Side-chain preferences at a sheet surface of a DUF1579 protein

The binder covers a stretch of β-sheet and adjoining loops on a DUF1579 domain-containing protein, a surface where hydrophobic side chains lie among acidic and basic ones. Nothing here has been measured, as both the structures and the outcomes are computational predictions.

Target sequence: MSAPGDFDFLVGEWEVAHRRRTRFLDPDSDWEEFGATSRCGRLFDGAANIDEMTVPAQGWKGLTLRLRDRATGRWSLYWSSTRSGRLFPPVTGEFMDGRGEFLGDDTHEGRDVRVRFVWSGISRDTARWEQAFSVDGGATWLTNWVMLFTRRPPEVGPASGAAGRDGWVPEPRAV

Starting minibinder, 64 residues: MKLDIEVELDGDKLDVLVNGEPPKRKFPFVSDEWLLVFFRAGDYNVFVVFDKKKKKLKIKIEEV

Each step makes one swap in the binder and is compared with the parent sequence, meaning the best design up to that point. A swap is carried forward only if it ranks higher.

The first step, K60H, ranks lower than the parent sequence. On the binder's sixth strand, K60 lies against target E33 and hydrogen-bonds to its backbone. Histidine keeps both interactions, and binder K58 adds packing against the same glutamate, so the contacts do not explain the drop. A long, positive side chain may simply suit this acidic neighbour better than a mostly neutral ring.

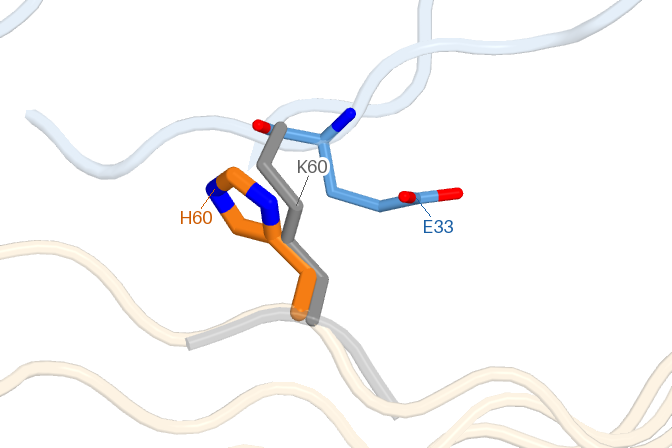
K60H beside target E33, with the old side chain in gray, the new one in orange and the target in blue. Only one of the repeated predictions is pictured each time, with dashes for its possible hydrogen bonds; a bond that most other predictions lack is treated as absent in the text.

With K60Y, the design ranks far lower. The lysine has a defined place on target E33, whereas the tyrosine variant cannot be positioned reliably on the target. A bulky, uncharged ring is probably a poor fit, though no particular clash can be identified.

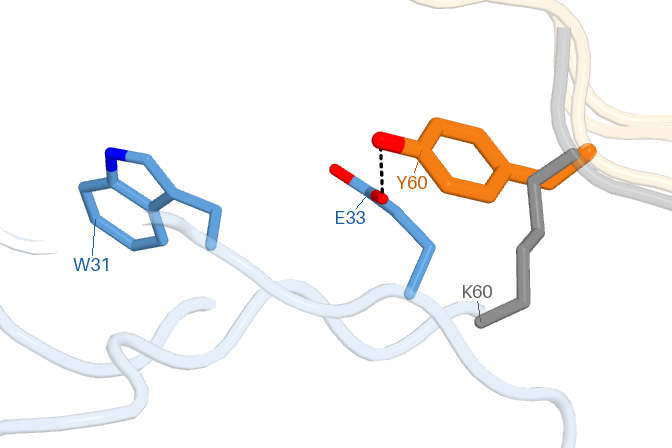
K60Y with target W31 and E33.

E62D, further along the sixth strand, lowers the ranking. The glutamate rests on target F34 and hydrogen-bonds to the backbone of G35. Aspartate has the same charge but is one methylene shorter, and it only grazes target E33, F34 and A57. This suggests that charge is not enough without the reach.

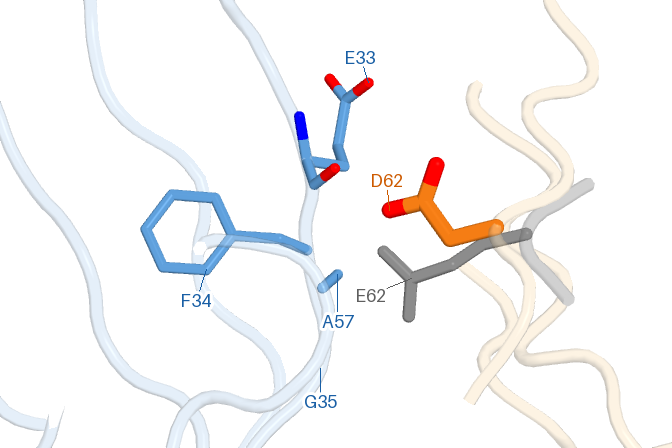
E62D with target E33, F34, G35 and A57.

The swap K60R leaves the ranking about level, so lysine stays. Arginine still lies against target E33 but makes no hydrogen bond to its backbone. Elsewhere, binder F29 gains contact with target R128 and V146, while binder V30 loses its backbone hydrogen bond to R128. Set beside histidine, which keeps the bond to E33 and still falls, arginine suggests that length and positive charge matter more here than that bond.

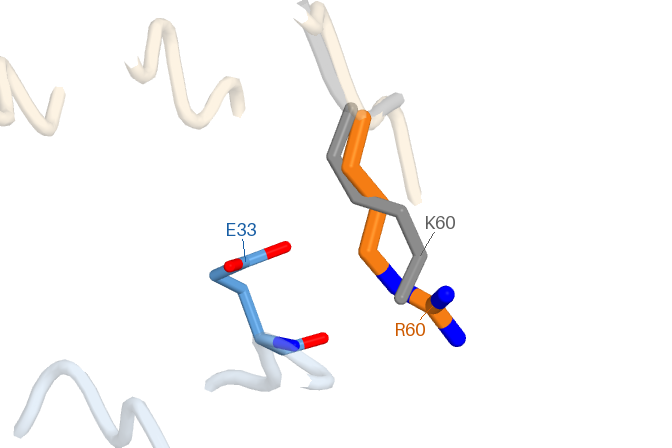
K60R beside target E33.

A far lower ranking follows E62Y. The glutamate's contacts with target F34 and G35 give way to a complex too uncertain to interpret. Although an aromatic ring might seem a natural partner for F34, tyrosine removes the carboxylate and adds bulk, either of which could be responsible.

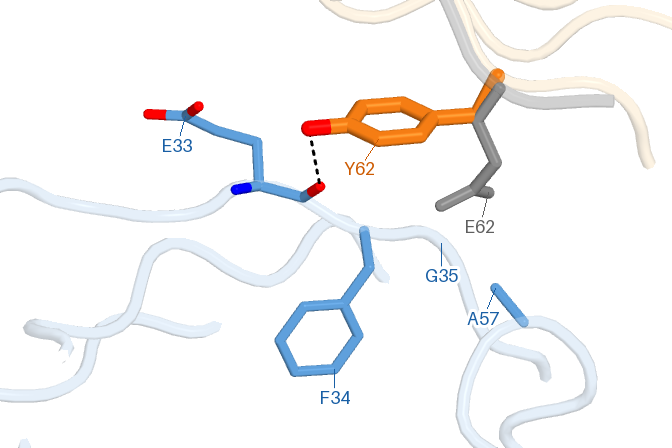
E62Y with target E33, F34, G35 and A57.

N45S, on the fifth strand, ranks about the same as the parent sequence and is not retained. The asparagine only brushes target G35, and serine makes no lasting contact at all. There is apparently little to lose by shortening this peripheral side chain.

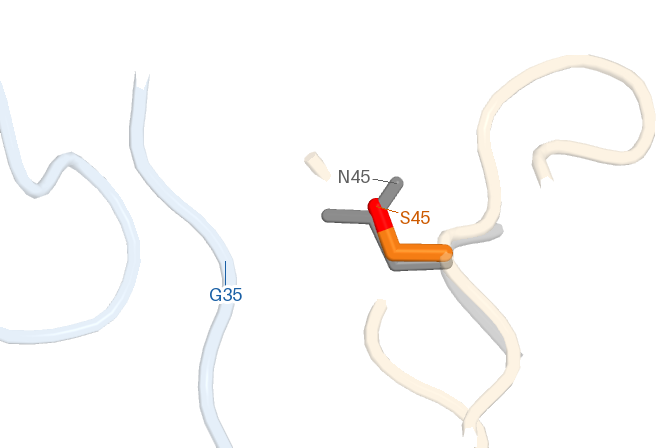
N45S near target G35.

The K58M variant ranks much lower. From the sixth strand, K58 forms a salt bridge with target E33 and a hydrogen bond to the backbone of W31. Methionine has a similar length but lacks the charged amino group that serves both interactions. That loss is the likely cause, although the variant has no dependable placement in which to check it.

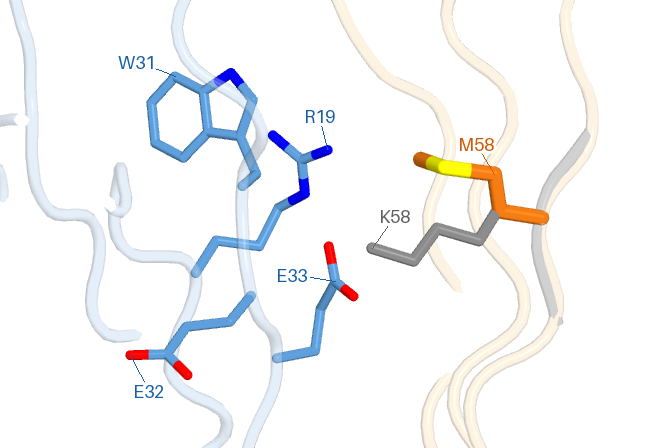
K58M laid onto the pose of the parent sequence, with target R19, W31, E32 and E33.

On the fourth strand, R40N also ranks far lower. The arginine pairs with target E15 in a salt bridge, and with asparagine the binder's position becomes uncertain. A short, neutral amide presumably offers neither the reach nor the charge to hold that glutamate.

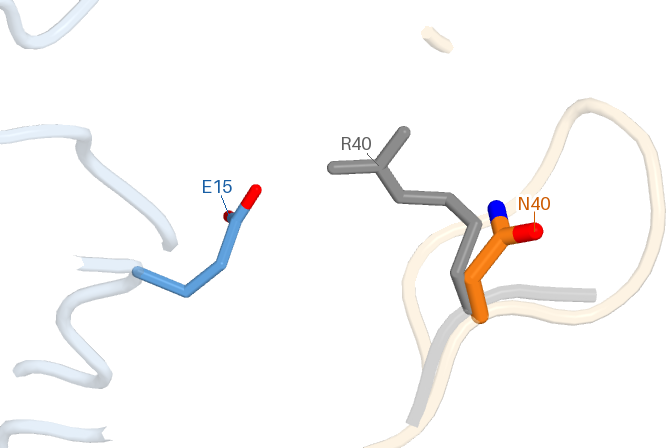
R40N overlaid on the pose of the parent sequence, with target E15.

F38L sends the design far down the ranking. On the fourth strand, F38 covers target A17, whose small methyl group leaves room for a large partner. The leucine variant yields no trustworthy arrangement of the two chains. Since leucine is also hydrophobic, the size or flatness of the ring seems to be what counts.

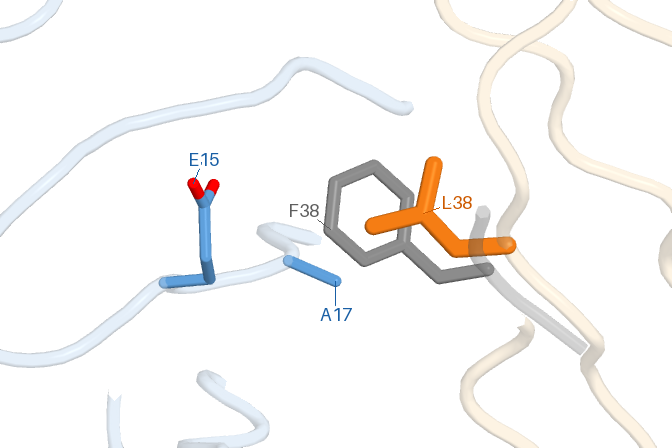
F38L with target E15 and A17.

The step to E62Q ranks lower. Glutamine matches the length of glutamate, stays against target F34 and also packs with A57, but the hydrogen bond to the G35 backbone disappears. Taken with aspartate and tyrosine, this points to a need for both the carboxylate and enough length to bring it to the target backbone.

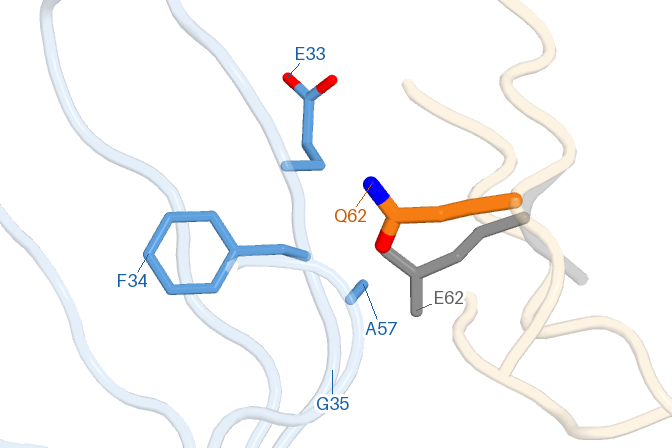
E62Q with target E33, F34, G35 and A57.

R25K, in a binder loop, makes no appreciable difference to the ranking, and arginine is kept. Lysine preserves the hydrogen bond to the backbone of target R151 and leans on T150 instead of P153. Nearby, binder F27 moves from target T150 to L148 and F149, and target R128 gains contact with binder F29 while losing its bond to V30. Either long, basic side chain appears able to serve this loop.

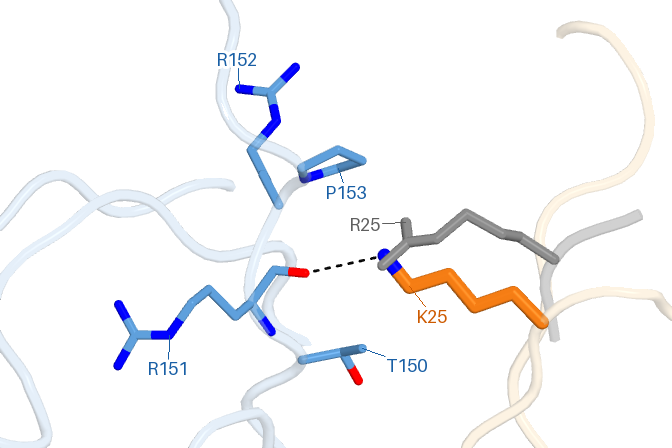
R25K with target T150, R151, R152 and P153.

L36Y comes out lower than the parent sequence. Leucine and tyrosine both reach from the fourth strand to target R19 and L148. Binder V49 gains contact with R19, and target R128 again trades its bond to binder V30 for packing with F29. That trade also occurs in swaps that rank level, so the contacts give no clear reason for the decline.

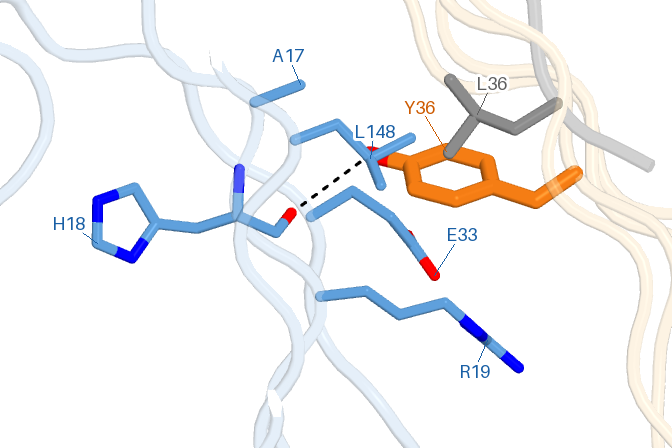
L36Y with target A17, H18, R19, E33 and L148.

F29D, on the third strand, ranks higher and enters the parent sequence. Phenylalanine rests on target L148, and aspartate keeps that contact while also lying against R128 and forming a salt bridge with it. Binder F27 shifts from target T150 to T126, L148 and F149, while binder V30 loses its bond to R128 and binder L36 leaves L148. The new charge pair plausibly outweighs these losses, showing how an acid can suit a partly hydrophobic site that has an arginine beside it.

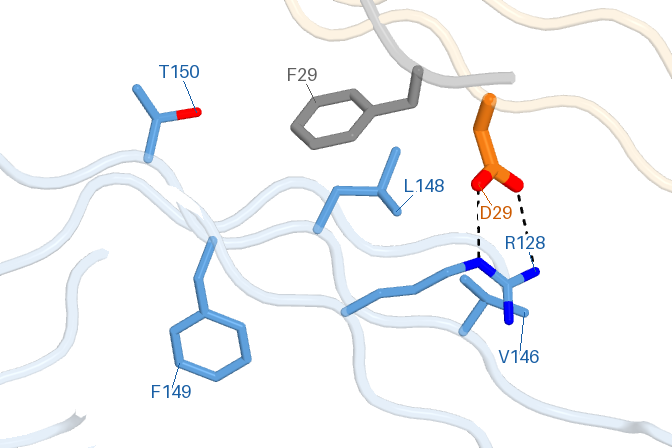
F29D with target R128, V146, L148, F149 and T150.

Adding F38Y raises the ranking again, making F29D+F38Y the parent sequence. Tyrosine covers target A17 as phenylalanine does, preserving the ring that leucine lacks. No hydrogen bond to the target appears for its hydroxyl, and binder K58 now sits close to the like-charged target R19, which would ordinarily be unfavorable. The contacts leave this gain unexplained.

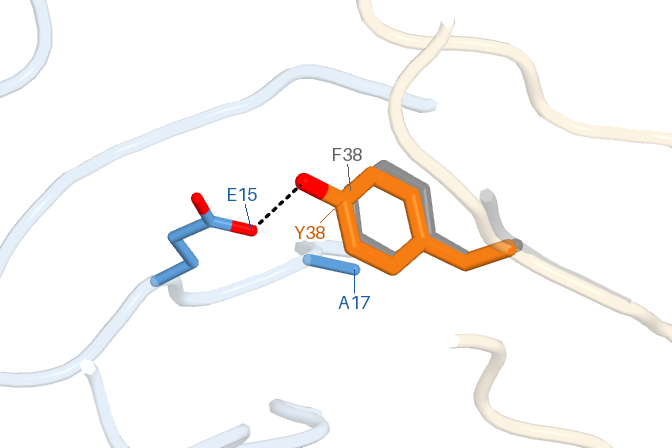
F38Y with target E15 and A17.

On this background, K60T ranks lower. Threonine hydrogen-bonds to target E33 but gives up the lysine's packing against it. Binder F27 also loses a contact with target A127, and binder K58 is no longer close to target R19. Easing that possible repulsion evidently does not compensate, and all the swaps at position 60 fit a preference for a long, positive side chain.

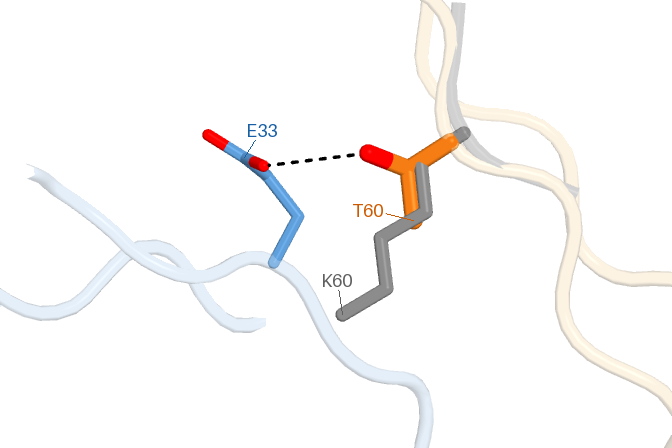
K60T beside target E33.

W34V places the design far lower. In the current parent sequence, binder W34 on the fourth strand spans target R19, W31 and V146, whereas valine reaches only R19. Binder K58 again moves out of range of R19. The large drop probably reflects the loss of the broad indole surface, which a small, branched side chain cannot replace.

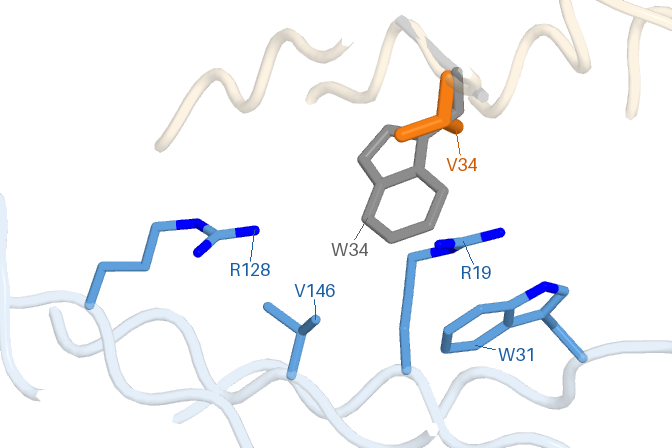
W34V with target R19, W31, R128 and V146.

With F27R, on the third strand, the design ranks higher, and the swap is kept. Phenylalanine lies against target T126, A127, L148 and F149. Arginine maintains the packing with T126 and L148 and adds hydrogen bonds to T150 and to the backbones of A127 and F149. Its aliphatic stem seems to do part of the ring's work, while its guanidinium group engages polar atoms to which phenylalanine cannot hydrogen-bond.

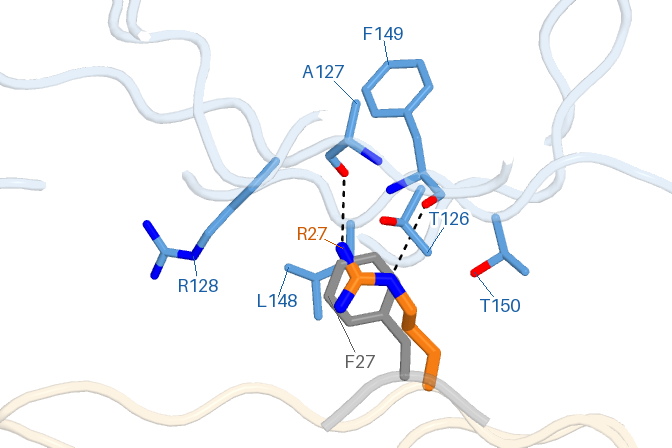
F27R with target T126, A127, R128, L148, F149 and T150.

The best design overall is F27R+F29D+F38Y, which ranks far higher than the starting minibinder and has a confidently predicted interface.

Final sequence: MKLDIEVELDGDKLDVLVNGEPPKRKRPDVSDEWLLVYFRAGDYNVFVVFDKKKKKLKIKIEEV

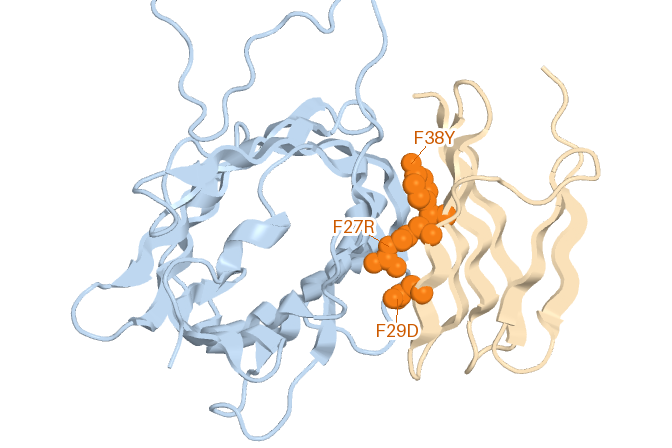
The whole final complex, with the target in pale blue, the binder in pale orange and the side chains of F27R+F29D+F38Y as orange spheres.

Against this target, the predictions favor charged side chains on the binder's third strand: arginine at 27 to bond with the target around A127, F149 and T150, and aspartate at 29 to pair with target R128. On the fourth strand they favor large aromatics at two sites, tryptophan at 34 across target R19, W31 and V146, and tyrosine, ahead of phenylalanine, at 38 over target A17. On the sixth strand they favor lysine at 58 and lysine or arginine at 60 beside target E33, with glutamate at 62 reaching the backbone of target G35.

Arginine at 40 and leucine at 36 are each preferred to the one alternative tried, although neither is among the main contacts of the final model, where target E15 pairs with binder R25. Lysine at 25 and serine at 45 are tolerated in the starting design. Binder F47 and V49 add packing around target E33, and binder E33 and K53 form salt bridges with target R21 and D28 respectively, but these positions are untested. The predictions disfavor shrinking the rings at 34 and 38, removing the charge at 40, 58, 60 or 62, shortening the acid at 62, and placing tyrosine at 36, 60 or 62.